Fitting a nanobody to an IreB family regulatory phosphoprotein

A phenylalanine on one of the target's helices is the landmark of this site, with arginines and an aspartate-bearing loop nearby. The target is an IreB family regulatory phosphoprotein from Eubacteriales, possibly just one domain, and the binder is a 124-residue nanobody. All structures and binding effects here are computed, not measured.

Target: MKQQERFFRRRMREIVSAIRAVGLDPYSQLAGYLRTGDDAYITQYENARIKIRFLDRDDVFQFLQEHLRQEKLDAPSVPEGNSNQSSM

Starting nanobody: QVQLQESGGGLVQAGESLRLSCAASGGTFIINAMGWFRQAPGKEREFVASIFVSSGNTYAMDFVKGRFTISRDNSKNTLYLQMNSLKPEDTAVYYCAAFARDLSSSSPEGKVYWGQGTQVTVSS

Backbone model:
């Protein structure tokens, strides 16, 4: 149980990092993947498209919800400027 | 090192069923998830279905939904794909894959392991 949560977080960070490395916003890409089931939203870079298939979609959804909660605590508003947050 | 061996492929007629198996072996490892992919001639490999070990949840792509069922044996480390109502467009090499961590490694990072594939041919 706890080891599965640790493995999930590490693999998710790898996927997020890969999406950022290709200049895309990881949270919008993950949301598109969850909404459509289409892994074309996830880059092939660093095998992220394959890796995402081994993460439970419920856990990926929970990860996105946690990110939104953390974003509220750290930086409450995202104005219209670089609203895609691709530089993270 | 983790090794995956598929079996159960073959030649069948449209409308028939096959059951694929995938045995995981080769040391001490923890499997986080397993899945099936397939690759038809001239096409890219595509995801078919997965099972997540900790939750027991499964997910299958719409093009096989209701026809294919992924499952795992209670004895662990054996993955199945029950394929019903087979169609000629299901013809492909089917690959078992696992996201697993090798506990014998000094840096036991999880990674994806692949089987060699098993051929499924569905004739009309």
């Amino acid at each position: 149980m706890k080891q599965q949560e640790r493995f999930f977080r590490r693999r998710m960070r790898e996927i997020v990092s890969a999406i950022r490395a290709v200049g895309l916003d990881p949270y919008s890409q993950l949301a598109g993947y969850l909404r459509t089931g289409d892994d074309a939203y996830i880059t092939q870079y660093e095998n992220a498209r394959i890796k995402i298939r081994f993460l439970d979609r419920d856990d990926v959804f929970q990860f996105l919800q946690e990110h939104l909660r953390q974003e509220k605590l750290d930086a409450p508003s995202v104005p219209e400027g670089n609203s895609n947050q691709s530089s993270m | 090192q983790v090794q995956l061996q598929e079996s159960g492929g073959g030649l069948v007629q449209a409308g028939e069923s096959l059951r694929l198996s995938c045995a995981a072996s080769g040391g001490t490892f923890i499997i986080n998830a397993m899945g099936w992919f397939r690759q038809a001639p001239g096409k890219e490999r595509e995801f078919v279905a997965s099972i997540f070990v900790s939750s027991g949840n499964t997910y299958a792509m719409d093009f096989v939904k209701g026809r294919f069922t992924i499952s795992r044996d209670n004895s662990k480390n054996t993955l199945y794909l029950q394929m019903n109502s087979l169609k000629p467009e299901d013809t492909a090499v089917y690959y078992c894959a696992a996201f697993a961590r090798d506990l014998s490694s000094s840096s036991p990072e999880g990674k994806v392991y692949w089987g060699q594939g098993t051929q499924v041919t569905v004739s009309s």

Numbering is sequential along each chain rather than by an antibody scheme. That phenylalanine is target F54. Mutations are always in the nanobody, and each mutant is compared with the parent sequence, meaning the best design so far.

The first mutation is F52→K in CDR2, where the ring rests against target F54, L55 and D56. Computed binding drops sharply, and no reliable complex emerges. Lysine probably cannot replace the broad ring surface, even with an aspartate nearby.

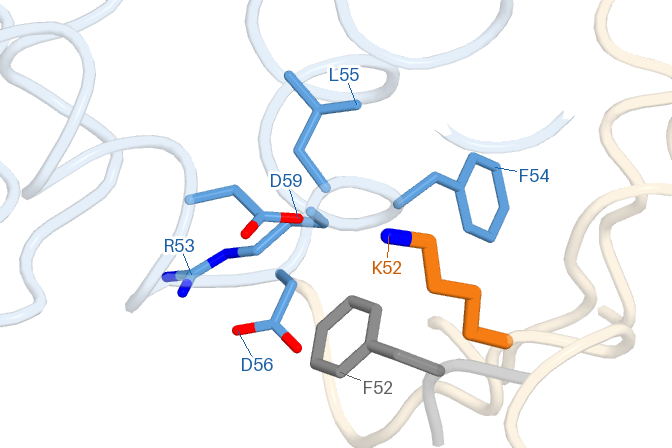
F52→K near target R53, F54, L55, D56 and D59, with the old side chain gray, the new one orange and target residues blue. Dashes in these pictures mark polar contacts in a single prediction; some don't hold up in repeat predictions, and the text doesn't count them.

F52→Y adds a hydroxyl to that same ring. This is predicted to strengthen binding and becomes the parent sequence. Tyrosine keeps the ring's contacts and hydrogen bonds to the backbone of target R53, the likely source of the gain.

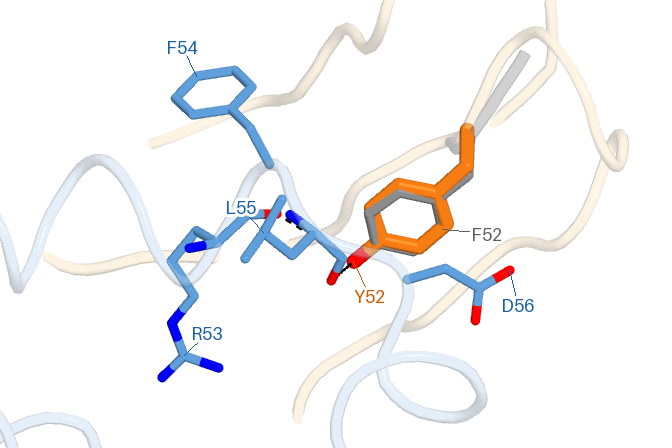
F52→Y beside target R53, F54, L55 and D56.

G110→W replaces a CDR3 glycine that has no steady target contact. The mutant scores far below the parent sequence. The tryptophan reaches target F7 and R11, and nanobody E109 is no longer close to the like-charged target E14. Both look helpful, so the contacts don't explain the loss.

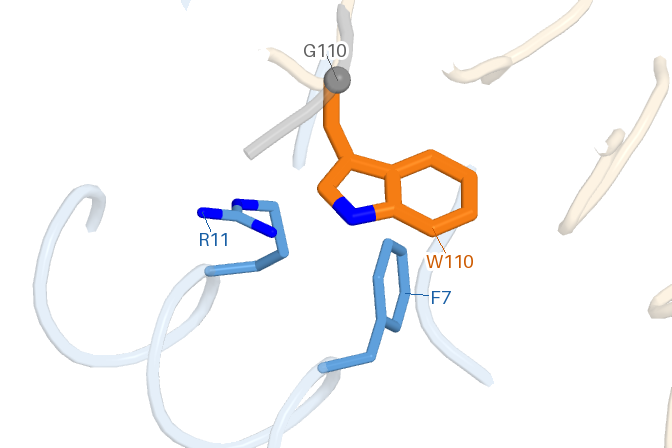
G110→W with target F7 and R11.

Next, G110→W is paired with Y52→F, removing the hydroxyl that bonds to target R53. The pair underperforms in silico, though less severely than G110→W alone. W110 again meets target F7 and R11, while F52 keeps only the ring contacts. The milder loss suggests that the hydroxyl's value depends on context.

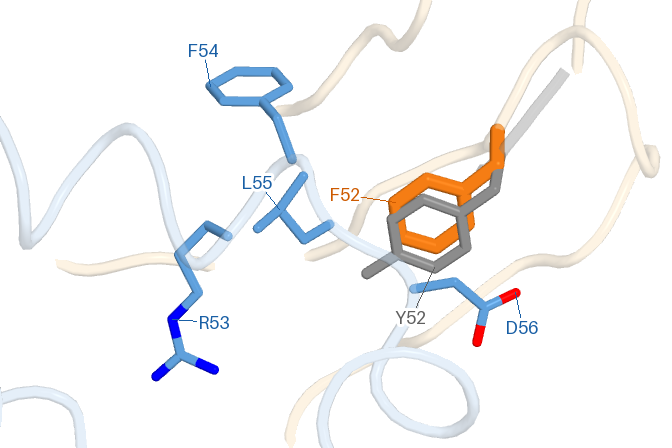
Y52→F beside target R53, F54, L55 and D56.

G35→R changes a CDR1 glycine that grazes target F54, while Y52→N removes the ring lying against that residue. The calculation strongly disfavors the pair and cannot place the nanobody with confidence. Crowding by arginine or loss of the ring could each be responsible.

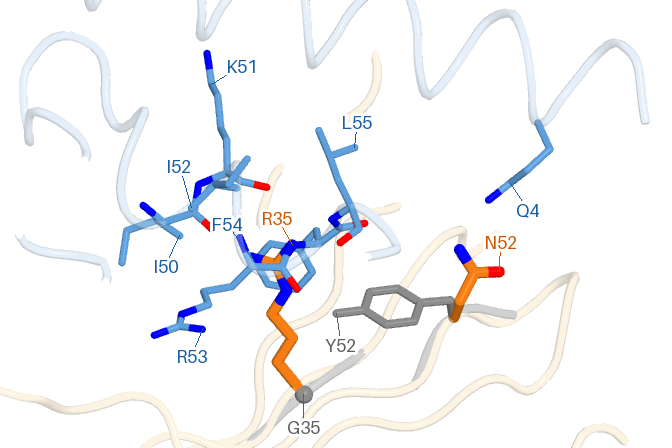
Y52→N and G35→R laid onto the parent pose, near target Q4 and I50 through L55.

N32→D in CDR1 comes with F99→D in CDR3. In the parent sequence, N32 hydrogen bonds to target Q4 and touches F7, and F99 contacts target F7, R11 and F54. Computed binding goes up, and both mutations are carried forward. D32 keeps F7 but loses the Q4 bond, D99 keeps F7 and F54 and forms a salt bridge with R11, and framework F37 picks up target I50. Negative charge plausibly suits this arginine-rich helix, though neither mutation can be credited alone.

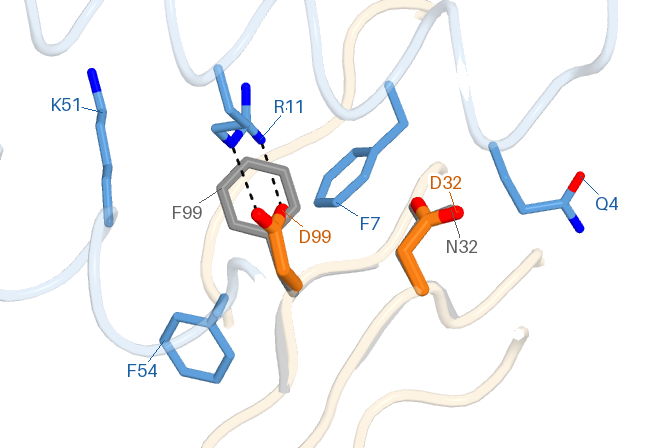
F99→D and N32→D with target Q4, F7, R11, K51 and F54.

A97→V and A98→S alter CDR3 alanines, the first resting on target F54 and the second only brushing it. Together they are predicted to weaken binding greatly. The new residues make similar contacts, but nanobody V112 loses target F54. There may be little spare room around that ring.

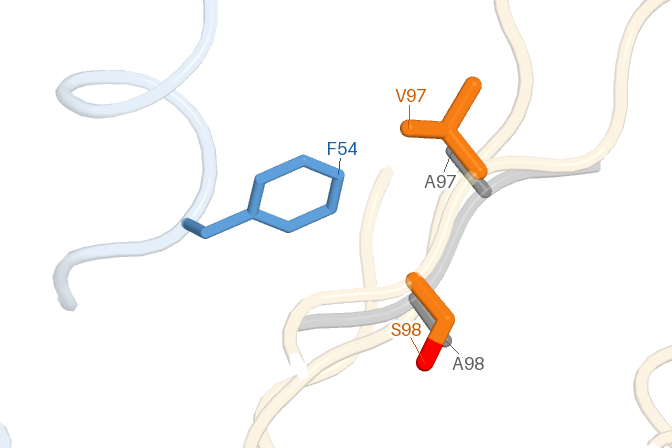
A97→V and A98→S beside target F54.

N57→K replaces a CDR2 asparagine that hydrogen bonds to target D56 and D58. It scores below the parent sequence. Lysine forms salt bridges with both aspartates, but nanobody Y52 loses its bond to the target R53 backbone. The longer side chain may shift the loop, costing more than the charge pairing earns.

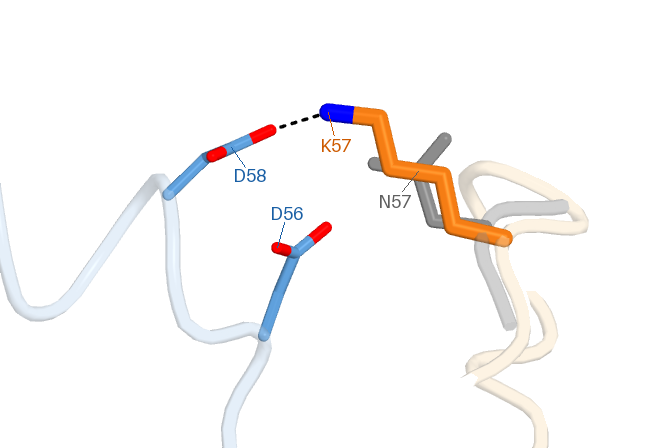
N57→K with target D56 and D58.

D32→K reverses the charge of a residue touching target F7. The mutant underperforms badly in silico, with no dependable binding mode. Repulsion from nearby target arginines such as R10 is a reasonable guess.

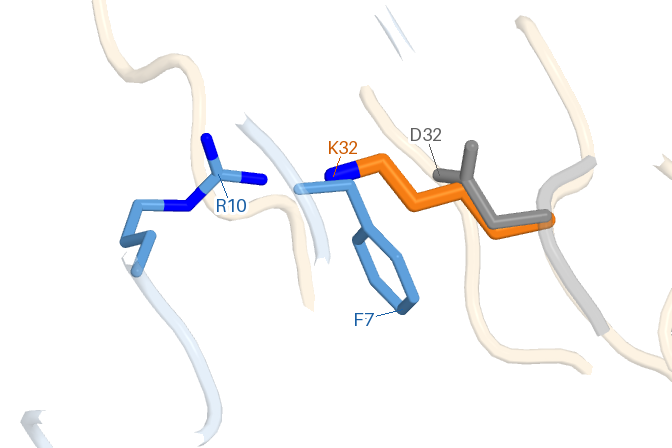
D32→K laid onto the parent pose, near target F7 and R10.

G110→W now goes into the background containing D32 and D99, where the glycine's backbone hydrogen bonds to target R11. The calculation favors it, and it joins the parent sequence. W110 keeps that bond and lies against target R6, F7 and R10. Nanobody I30 and D32 gain contacts with target Q3, while E109 loses R10. Since the same mutation was disfavored earlier, the aspartates may position the loop so that the large ring fits usefully.

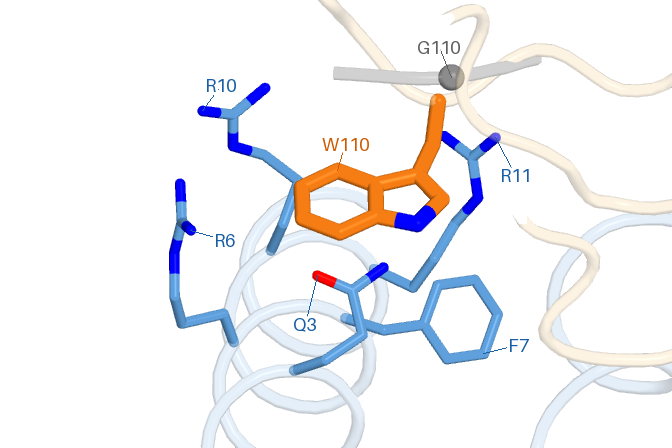
G110→W with target Q3, R6, F7, R10 and R11.

I30→S changes a CDR1 residue that leans on target Q3. Computed binding is essentially unchanged, so I30 stays. Serine hydrogen bonds to Q3, while nanobody Y59 loses its hydrogen bond to target R57, perhaps an even trade.

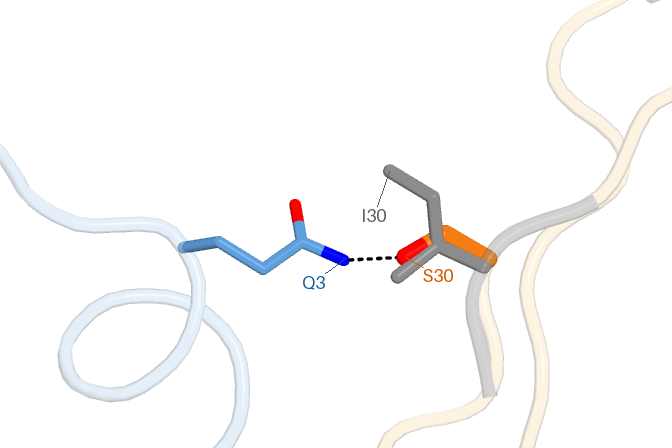
I30→S beside target Q3.

A33→Y enlarges a CDR1 alanine sitting against target F54. The mutant scores far below the parent sequence, and its placement on the target is uncertain. A tyrosine probably cannot fit where a methyl group did.

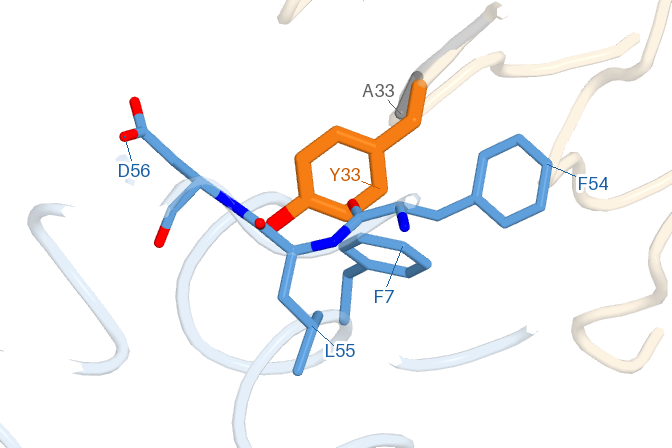
A33→Y laid onto the parent pose, near target F7, F54, L55 and D56.

Y52→F, this time alone, removes the hydroxyl bonded to the target R53 backbone. Computed binding falls steeply. The ring contacts survive and nanobody V112 gains target I50, but I30 and D32 let go of target Q3, and nanobody S54 loses target Q4. In this background the hydroxyl seems to steady the whole pose.

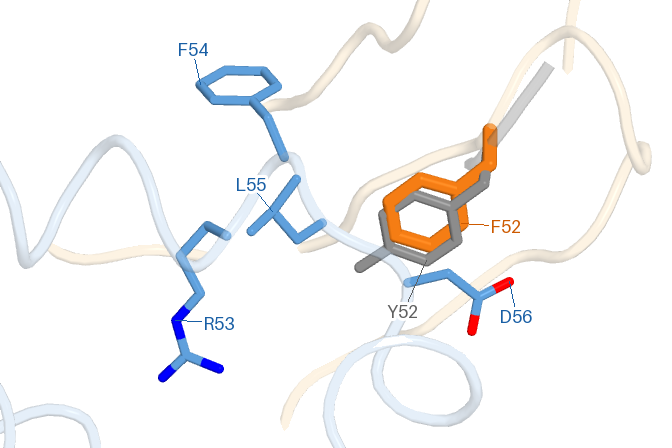
Y52→F alone, beside target R53, F54, L55 and D56.

Y52→T swaps the ring covering target F54, L55 and D56 for a short side chain with its own hydroxyl. It is strongly disfavored by the calculation. Threonine only skims F54 and D56. Nanobody D32 gains a salt bridge with target R10, but the I30 and D32 contacts with Q3 disappear, and framework F37 loses target F54. A hydroxyl apparently needs the ring's reach and surface.

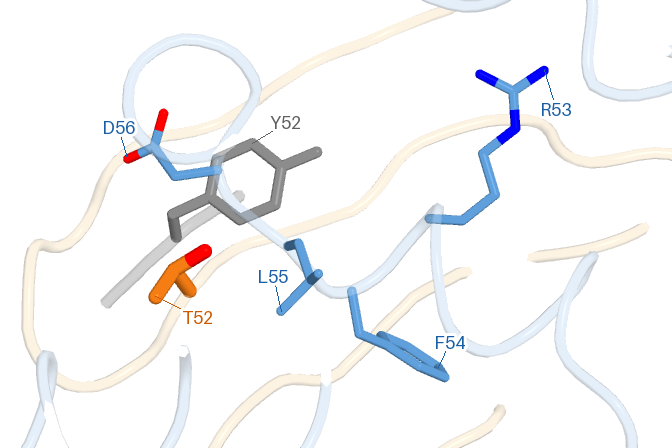
Y52→T beside target R53, F54, L55 and D56.

D99→L replaces the aspartate that pairs with target R11 and touches F7 and F54. This is predicted to weaken binding substantially. Leucine contacts R11 and F54, with no salt bridge. Nanobody V112 gains target I50, but I30, D32 and S54 lose their hold on target Q3 and Q4. The charge pair likely matters more here than hydrophobic surface.

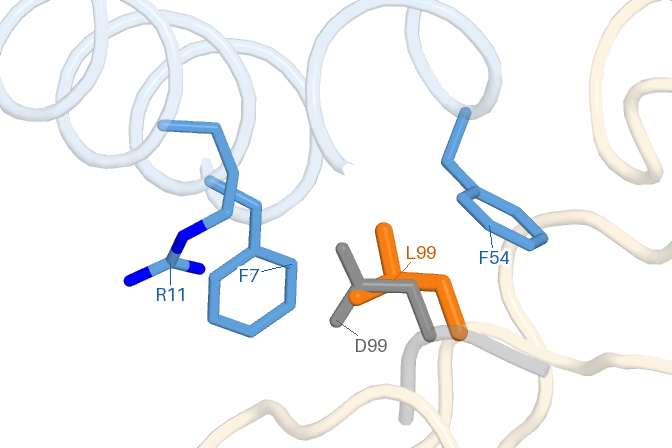
D99→L with target F7, R11 and F54.

N57→H and A97→T change the asparagine bonded to target D56 and D58 and an alanine against target F54. The mutant underperforms by a wide margin in silico and yields no trustworthy complex. Both residues grow, so crowding is plausible, but their effects cannot be separated.

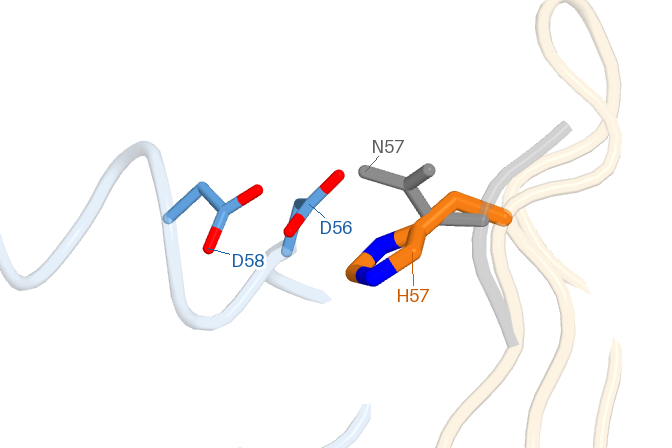
N57→H laid onto the parent pose, near target D56 and D58.

The best design overall carries N32→D, F52→Y, F99→D and G110→W. It scores far above the starting nanobody, with a confidently predicted interface.

Final nanobody: QVQLQESGGGLVQAGESLRLSCAASGGTFIIDAMGWFRQAPGKEREFVASIYVSSGNTYAMDFVKGRFTISRDNSKNTLYLQMNSLKPEDTAVYYCAADARDLSSSSPEWKVYWGQGTQVTVSS

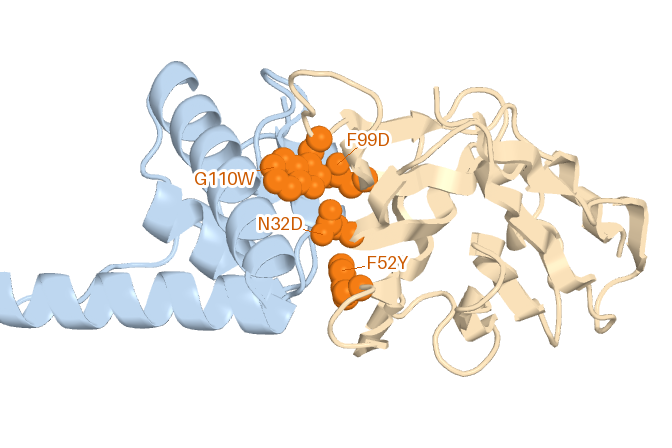
The final complex, with the target pale blue, the nanobody pale orange and the side chains that differ from the start as orange spheres.

The predictions favor a snug enclosure for target F54, with small nanobody residues at 33 and 97 and a tyrosine at 52 that also bonds to the target R53 backbone. Framework F37, F47 and W114 cover the adjoining target I50 and R53. Along the target's arginine-rich first helix, they favor aspartates at nanobody positions 32 and 99, the latter paired with R11, and tryptophan at 110 only once those aspartates are present. At target D56 and D58, the neutral hydrogen bonds of nanobody N57 are preferred over lysine's salt bridges, while position 30 accepts isoleucine or serine. The calculations argue against extra bulk around target F54, lysine at 32 or 57, leucine at 99, and losing the aromatic ring at 52.